# Mutating a minibinder against a CobQ/CobB/MinD/ParA domain protein

The target is a CobQ/CobB/MinD/ParA nucleotide binding domain-containing protein.

Target sequence: MFIVVGGQKGGTGKTTIATNIATMRTIEGRDVYLYDLDPQRSALLWSSRRAENTDLPAVKSGQMVFDKRTINIGAVIENELKNLRGKHQDIIVDAGGADSEELRAALLLADLVIFPIGPSAYDMWTLPTLSELVSGAENCTGALKAKVLLNRVNTNPVVARGQIKNCDDYLANLDSLSRFNNFLRERVAVHYISDEGMAIVEYKQTSSKASEEFKSVYKEIFNV

Starting binder: HPLSPEEAREKARRDKIEAVRFWRRAALEHQGGNRASGDLTPAPNERLERFLASLRRQLAEALR

Folding the sequences together gives this model.
Amino acid sequence: MFIVVGGQKGGTGKTTIATNIATMRTIEGRDVYLYDLDPQRSALLWSSRRAENTDLPAVKSGQMVFDKRTINIGAVIENELKNLRGKHQDIIVDAGGADSEELRAALLLADLVIFPIGPSAYDMWTLPTLSELVSGAENCTGALKAKVLLNRVNTNPVVARGQIKNCDDYLANLDSLSRFNNFLRERVAVHYISDEGMAIVEYKQTSSKASEEFKSVYKEIFNV
Amino acid sequence: HPLSPEEAREKARRDKIEAVRFWRRAALEHQGGNRASGDLTPAPNERLERFLASLRRQLAEALR
């Protein structure tokens, strides 16, 4: 399966979601490759930190090497991703925040794009632009599915219900986007484990609600 | 160095033009290289032709 984790706004948890999905897929014995398409190299930094923890299984990862020349970067990335798709069972792309030729090229190959967004109005205002981006790729290939993943939802059930309803109100008029049934709450453990090059399912707390939330999203992605 | 309102509008216009040109190239490549014989779904050519027409209109508007 070819999955892109993307969006226009930074700080929405793209790298966290991409790295957790890739780790859970690796733990299941799948041949997965995590591709860092983010100019900030957040997924590669995570992988480097992970390599310092010799008790953790490696997650295969890489990045595109940029050339400052005015080359058709979309074609370069598309060819590299096609090659990786031929070598691995699953490809997970951690895309940068902004719409770019790189992101558009990745979407032409994707089966699913996941847009993590927070529950704020500022995050919701990005949805029309994301819908337009998806429409472009879907019109070319006819195969792309696009889903919003609410992230950093409040742990208070009453507040969370309001946040979810607000997101659904914004999505009501956007034909190219739907939402995951599951969502991720704002949890301190998620921030800590990311700095350590870990996925939440590798956190030793057996009663971790964050781990259960990530597993539910993973099952929704892969129909397991 | 934050962009002025005028610089932000011009950047948005350039970004729109670049995006429309990208999708046009991608749609043309898909149309030229993709043929499904015996397909009972709506013809890809008609969908792509409508999309290309939409992109042409969007580009004309952005270039004004």

Every structure and binding effect described here is computed rather than measured.

## Tryptophan 23 to serine

Is changing the binder's tryptophan 23 to serine worth it?

Probably not; binding is predicted to fall sharply. From the binder's first helix, Trp23 rests against target Arg104, Leu108, Leu133, Gly136 and Ala137. Small, polar serine presumably cannot cover this largely nonpolar patch, and the variant has no reliable pose. The starting design remains the template, the best design so far.

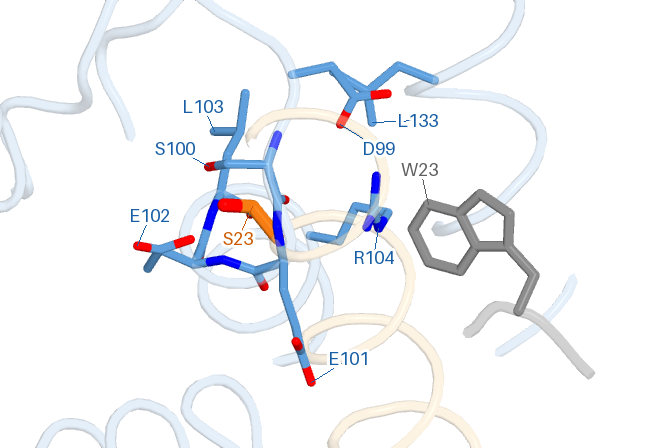
Tryptophan 23 to serine, overlaid on the earlier pose, with the old side chain gray, the new one orange and target residues, including Arg104 and Leu133, blue. Dashes in these pictures mark polar contacts in a single prediction; some don't hold up in repeat predictions, and the text doesn't count them.

## Lysine 16 to tyrosine, phenylalanine 22 to tryptophan, alanine 27 to isoleucine, leucine 48 to arginine

How would binding shift with these four mutations?

It would likely weaken greatly, so the template stays. Binder Lys16 forms a salt bridge with target Glu132, which tyrosine cannot keep, and binder Phe22 lies against target Glu101, Arg104, Ala105 and Leu108. The other two positions only graze the target. The variant cannot be placed with confidence, and no single mutation can be blamed.

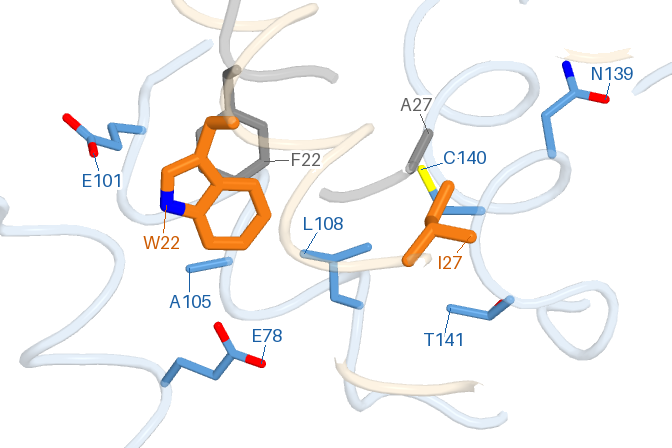
Phenylalanine 22 to tryptophan and alanine 27 to isoleucine, overlaid near target Glu101, Leu108 and Cys140.

## Histidine 30 to tyrosine, leucine 48 to tyrosine

Should histidine 30 to tyrosine and leucine 48 to tyrosine go into affinity maturation?

Yes; together they are predicted to boost binding. Binder His30 leans on target Cys140, whereas the longer Tyr30 hydrogen-bonds to target Glu78 and contacts Leu108 and Thr141. Tyr48, on the binder's second helix, only brushes target Asn139.

Elsewhere, binder Glu29 gains a salt bridge with target Lys82 and binder Gly32 a backbone hydrogen bond with target Cys140, while binder Arg47 loses its bonds to the target backbone. The contacts suggest Tyr30 contributes more, but neither mutation is tested alone. Both enter the template.

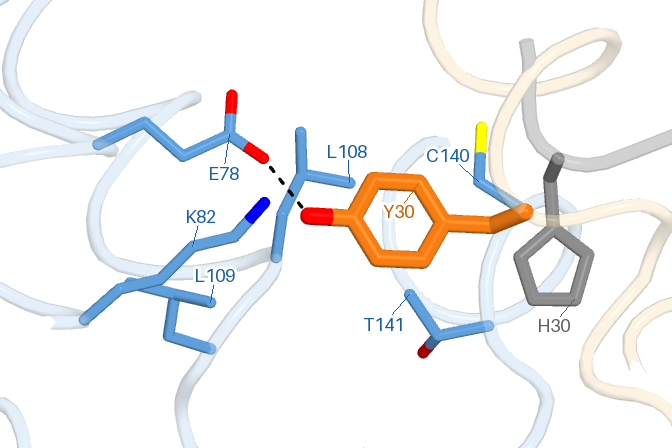
Histidine 30 to tyrosine, with target Glu78, Leu108, Cys140 and Thr141.

## Glycine 33 to glutamine

Is glycine 33 to glutamine expected to increase affinity?

No; little change is expected. Binder Gly33 skims target Cys140 and Thr141, and glutamine finds no lasting partner. Gains and losses elsewhere may cancel: binder Tyr48 bonds to the backbone of target Cys140, but binder Glu29 loses its salt bridge. The template is unchanged.

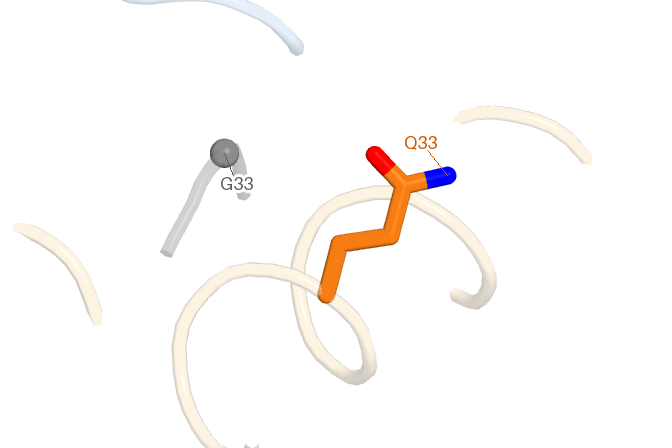
Glycine 33 to glutamine, with no target residue close enough to draw.

## Tryptophan 23 to valine, tyrosine 30 to asparagine

Would tryptophan 23 to valine with tyrosine 30 to asparagine bind more weakly than the template, or more strongly?

Far more weakly, by prediction, and the pair is dropped. The step removes the ring covering target Gly136 and Ala137 and the ring reaching target Glu78, and no dependable pose remains. Valine is hydrophobic and asparagine can hydrogen-bond, but both may be too short.

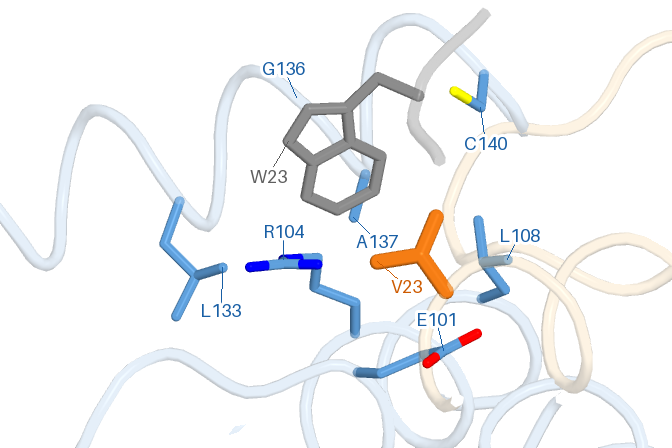
Tryptophan 23 to valine, overlaid near target Arg104, Leu133, Gly136 and Ala137.

## Glutamate 18 to tyrosine, alanine 19 to tyrosine, tryptophan 23 to tyrosine, glycine 32 to phenylalanine

Does this aromatic set raise, lower or preserve binding?

It lowers predicted binding steeply and is not kept. Replacing binder Glu18 removes a like charge near target Glu101. However, the step also shrinks the ring at binder position 23 and puts bulky groups where small residues sit beside target Arg104 and Cys140. With the pose uncertain, lost coverage and crowding are only possible explanations.

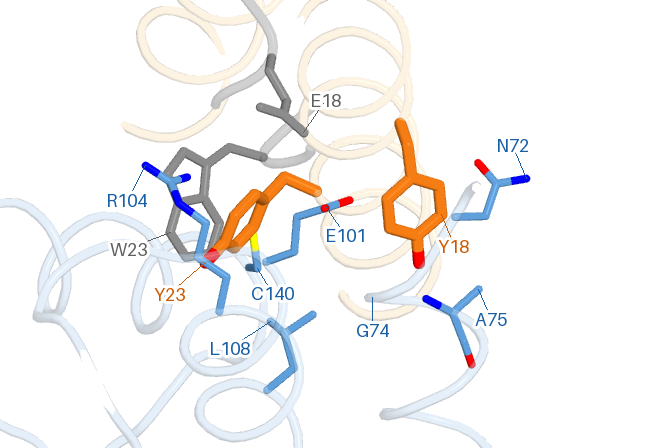
Tryptophan 23 to tyrosine and glutamate 18 to tyrosine, with target Glu101, Arg104 and Leu108.

## Alanine 19 to glycine, tryptophan 23 to isoleucine, arginine 35 to glutamine, phenylalanine 51 to asparagine

Are these four mutations worth making?

Probably not; a large loss of binding is predicted, with no trustworthy pose. Binder Trp23 and Phe51 converge on target Gly136 from different helices, and both rings disappear. Glycine may also loosen the first helix, while binder Arg35 has no steady contact to lose. The template stands.

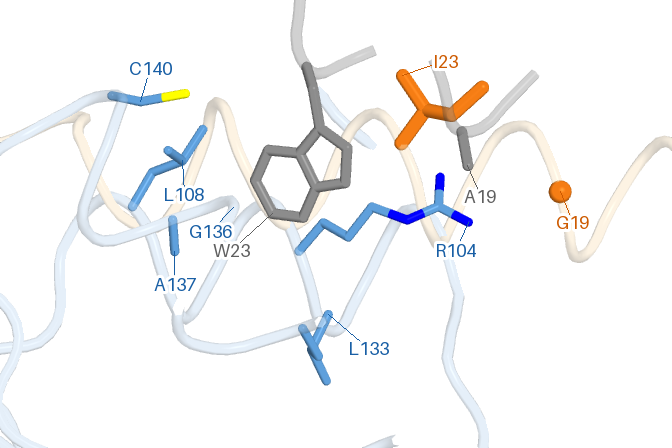
Tryptophan 23 to isoleucine and alanine 19 to glycine, overlaid near target Arg104, Leu133 and Gly136.

## Glycine 32 to glutamate, arginine 35 to methionine

How would binding respond to glycine 32 to glutamate with arginine 35 to methionine?

It is predicted to weaken, so neither is kept. Binder Gly32 bonds backbone to backbone with target Cys140, whereas neither new residue holds a contact. Salt bridges from binder Arg25 and Glu29 to target Glu101 and Lys82 also vanish. Glycine may allow a close approach that glutamate hinders.

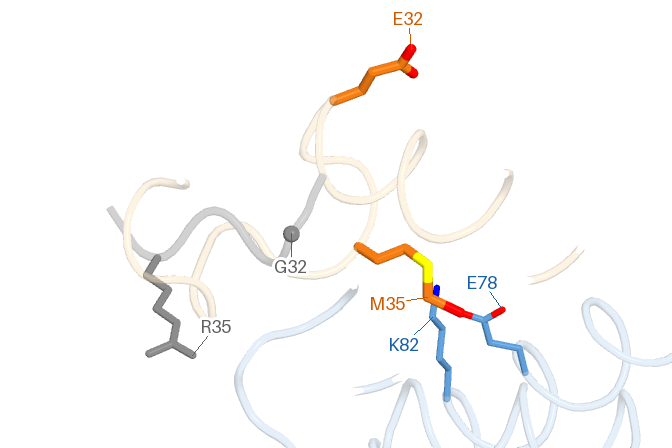
Glycine 32 to glutamate and arginine 35 to methionine, with target Glu78 and Lys82.

## Arginine 35 to glutamate

Does arginine 35 to glutamate belong in affinity maturation?

It is optional; predicted binding is about the same. Binder Glu35 makes only glancing contact with target Lys82, and binder Arg25 loses its salt bridge. Tolerance of a charge reversal suggests a peripheral position. The template keeps arginine.

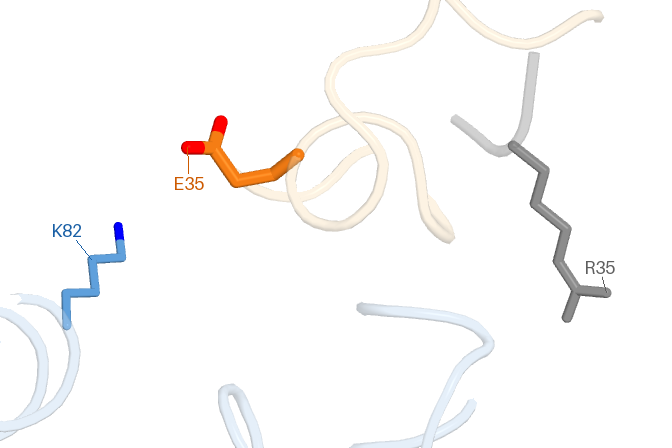
Arginine 35 to glutamate, with target Lys82.

## Phenylalanine 22 to tryptophan, alanine 26 to leucine, glycine 33 to tyrosine, arginine 35 to phenylalanine

Is this combination expected to increase affinity?

No; a large decrease is expected, and the template stays. Binder Phe22 and Ala26 both touch target Leu108, and enlarging them while adding rings farther along the helix might disturb the fit. The variant has no credible pose, so its contacts cannot settle the cause.

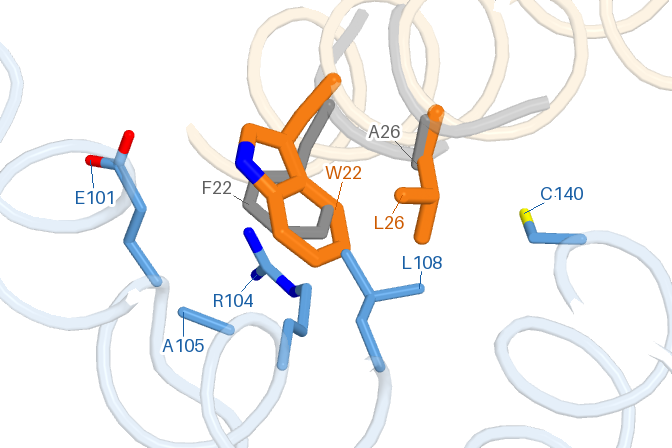
Phenylalanine 22 to tryptophan and alanine 26 to leucine, overlaid near target Glu101, Leu108 and Cys140.

## Glutamate 18 to glutamine, tryptophan 23 to glutamine, alanine 27 to leucine, arginine 35 to leucine

Would this variant bind more weakly or more strongly than the template?

Much more weakly, according to the prediction, so it is set aside. Polar glutamine seems a poor substitute for binder Trp23 against target Leu133, Gly136 and Ala137. That agrees with the serine result, although the pose is unresolved and the other mutations may contribute.

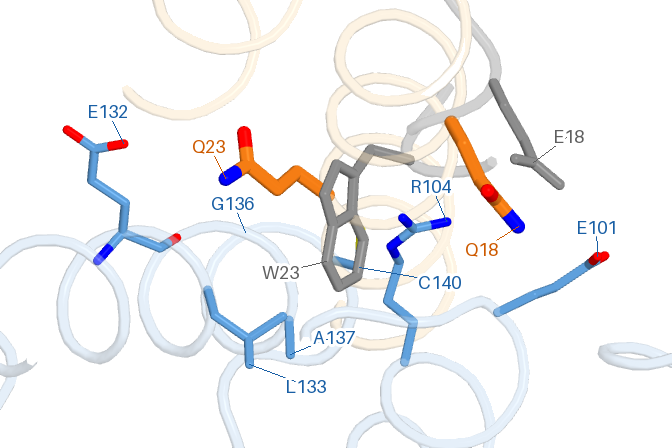
Tryptophan 23 to glutamine and glutamate 18 to glutamine, overlaid near target Glu101, Arg104 and Leu133.

## Glutamate 29 to leucine, tyrosine 30 to phenylalanine, glutamine 31 to phenylalanine, phenylalanine 51 to tyrosine

Do these mutations raise, lower or preserve binding?

They lower modelled binding greatly, leave the pose in doubt and are discarded. Leucine cannot keep the salt bridge to target Lys82, and binder Phe30 lacks the hydroxyl that bonds to target Glu78. This charged patch may prefer polar partners, though the changes at binder positions 31 and 51 could matter too.

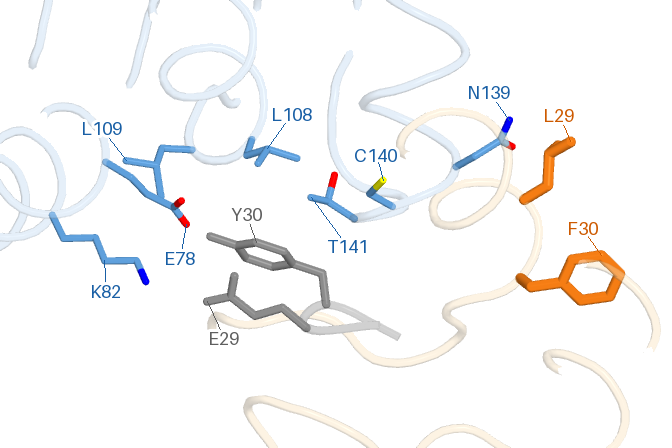
Tyrosine 30 to phenylalanine and glutamate 29 to leucine, overlaid near target Glu78, Lys82 and Leu108.

## Proline 44 to alanine

Is proline 44 to alanine worth a try?

Probably, yes. A gain in binding is predicted, although neither residue steadily touches the target. Farther along the second helix, binder Arg47 and Tyr48 gain hydrogen bonds to the backbones of target Asn139 and Cys140, while binder Glu29 loses its salt bridge and Gly32 its backbone bond. The effect appears indirect: alanine may let the helix settle differently than rigid proline does. Ala44 joins the template.

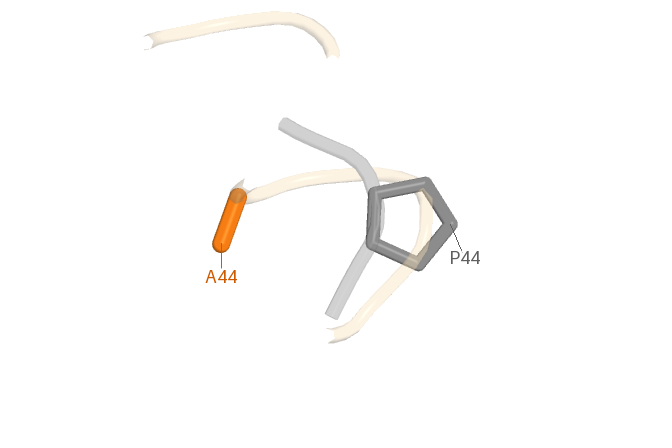
Proline 44 to alanine, with no target residue near enough to show.

## Arginine 47 to histidine, phenylalanine 51 to glutamine

How would binding shift with arginine 47 to histidine and phenylalanine 51 to glutamine?

It is expected to weaken, so the template holds. Binder His47 preserves the bond to the backbone of target Asn139. Binder Gln51 also touches that residue but gives up the ring's contact with target Gly136, and binder Tyr30 slips off target Leu108. Reduced nonpolar packing is a plausible cause.

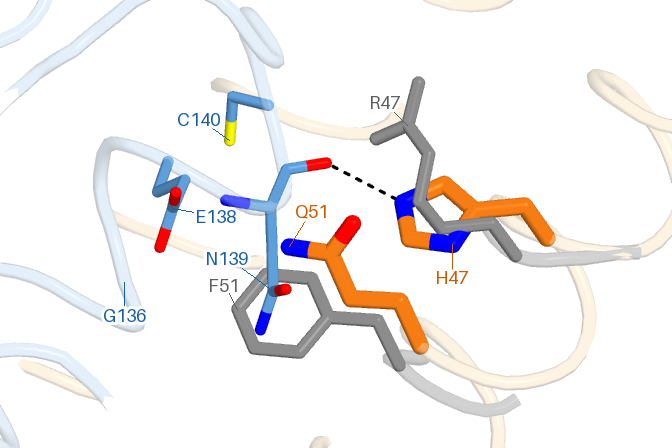
Phenylalanine 51 to glutamine and arginine 47 to histidine, with target Gly136 and Asn139.

## Tryptophan 23 to leucine, phenylalanine 51 to histidine

Should tryptophan 23 to leucine and phenylalanine 51 to histidine be carried forward?

No; they are predicted to undermine binding severely, and no convincing pose emerges. Leucine offers less surface than tryptophan, and histidine is more polar than phenylalanine. The target helix around Gly136, where there is no side chain, probably suits broad, nonpolar rings.

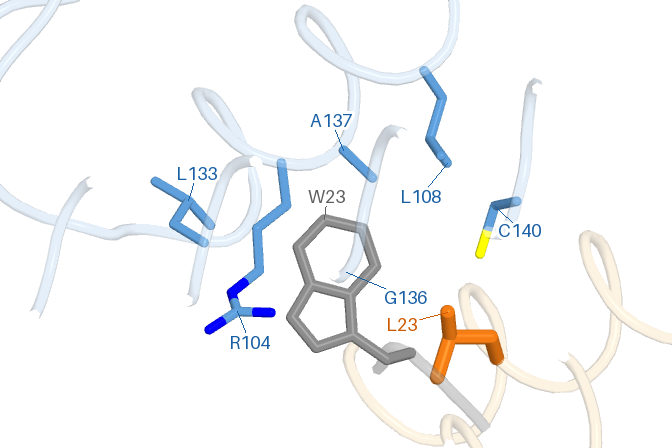
Tryptophan 23 to leucine, with target Arg104, Leu108, Gly136 and Ala137.

## Lysine 16 to arginine, tyrosine 48 to phenylalanine

Are lysine 16 to arginine and tyrosine 48 to phenylalanine expected to increase affinity?

No; a decrease is expected, and both are left out. Binder Tyr48 lies against target Cys140 and bonds to its backbone, whereas Phe48 has no stable contact. Binder Arg16 loses lysine's faint touch on target Glu132. The missing hydroxyl seems the likelier cause, though it is not isolated.

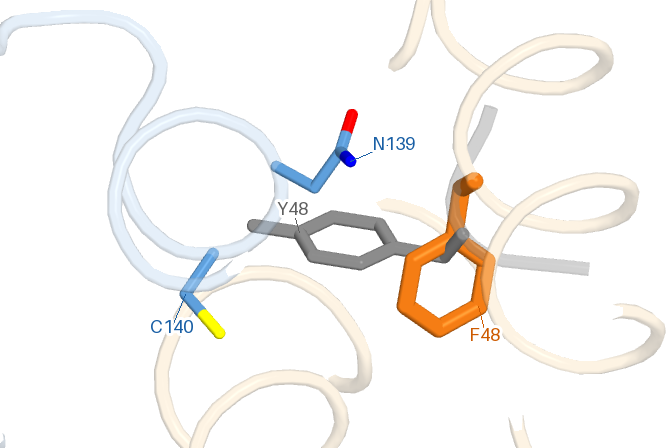
Tyrosine 48 to phenylalanine, with target Asn139 and Cys140.

## Phenylalanine 22 to tryptophan, alanine 26 to lysine, glutamine 31 to arginine, glycine 33 to glutamine

Would these four mutations make binding weaker or stronger?

Stronger, by prediction, and all four enter the template. Binder Trp22 keeps the packing against target Glu101, Arg104 and Leu108, loses Ala105, and adds a hydrogen bond to Glu101, which a phenyl ring cannot donate. Binder Lys26 lies along target Leu108, which alanine only grazes, and forms a salt bridge with target Glu78. Binder Arg31 and Gln33 have no lasting contacts.

The new polar bonds may explain the gain, but credit belongs to the set. Trp22 also appears in two much poorer variants, so its accompanying mutations seem to matter.

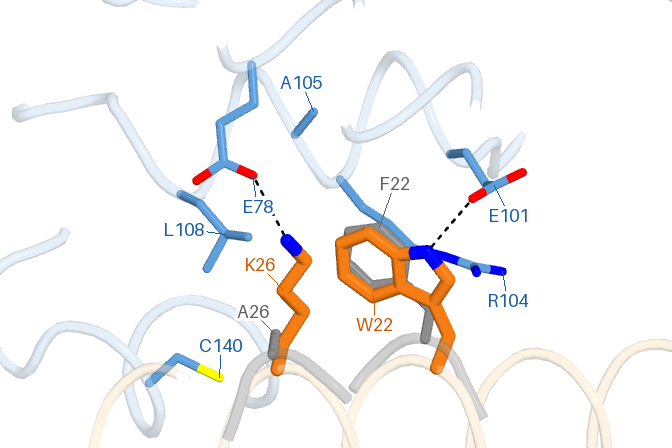
Phenylalanine 22 to tryptophan and alanine 26 to lysine, with target Glu78, Glu101, Arg104 and Leu108.

## Lysine 26 to valine, phenylalanine 51 to serine

Do lysine 26 to valine and phenylalanine 51 to serine raise, lower or preserve binding?

They lower predicted binding sharply and are not adopted. Binder Val26 touches target Leu108 and Cys140 but cannot pair with Glu78. Binder Ser51 hydrogen-bonds to target Asn139 but no longer covers Gly136. The new contacts apparently cannot make up for the lost charge and ring.

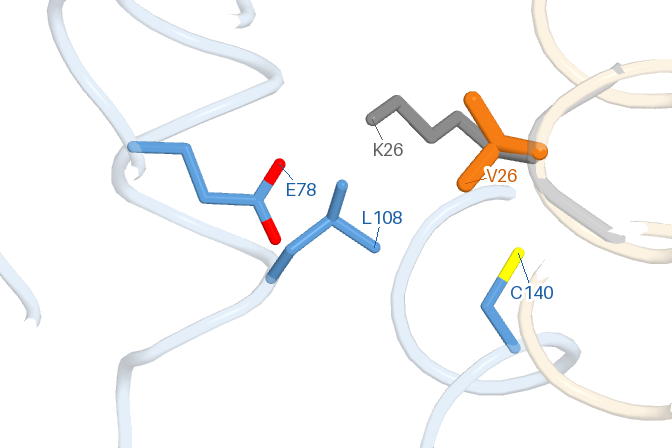
Lysine 26 to valine, with target Glu78, Leu108 and Cys140.

## What does this target want from a binder?

The best design carries Trp22, Lys26, Tyr30, Arg31, Gln33, Ala44 and Tyr48. It is predicted to bind far better than the start, with a confidently modelled interface.

Final binder: HPLSPEEAREKARRDKIEAVRWWRRKALEYRGQNRASGDLTPAANERYERFLASLRRQLAEALR

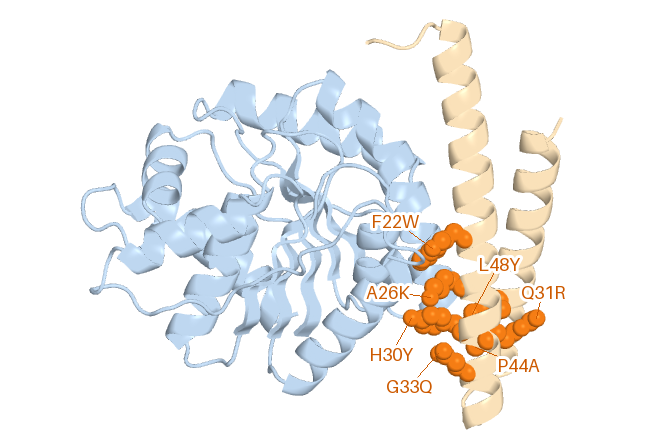
The final complex, with the target pale blue, the binder pale orange and side chains that differ from the start as orange spheres.

On the binder's first helix, the predictions favor tryptophan at 23 over target Leu108, Gly136 and Ala137; every variant replacing it fares far worse. Around it they favor side chains that both pack and bond to acids: Trp22 for target Glu101, and Lys26 and Tyr30 for target Glu78. Binder Lys16 and Glu18 add modelled salt bridges to target Glu132 and Arg104.

On the second helix, they favor alanine over proline at 44, hydrogen-bond donors at 47 and 48 for the backbone of target Asn139 and Cys140, and phenylalanine at 51 against target Gly136.

They disfavor shrinking the binder's Trp23, making position 51 polar, or stripping the hydroxyls from Tyr30 and Tyr48, though only the first warning rests on a mutation tested alone.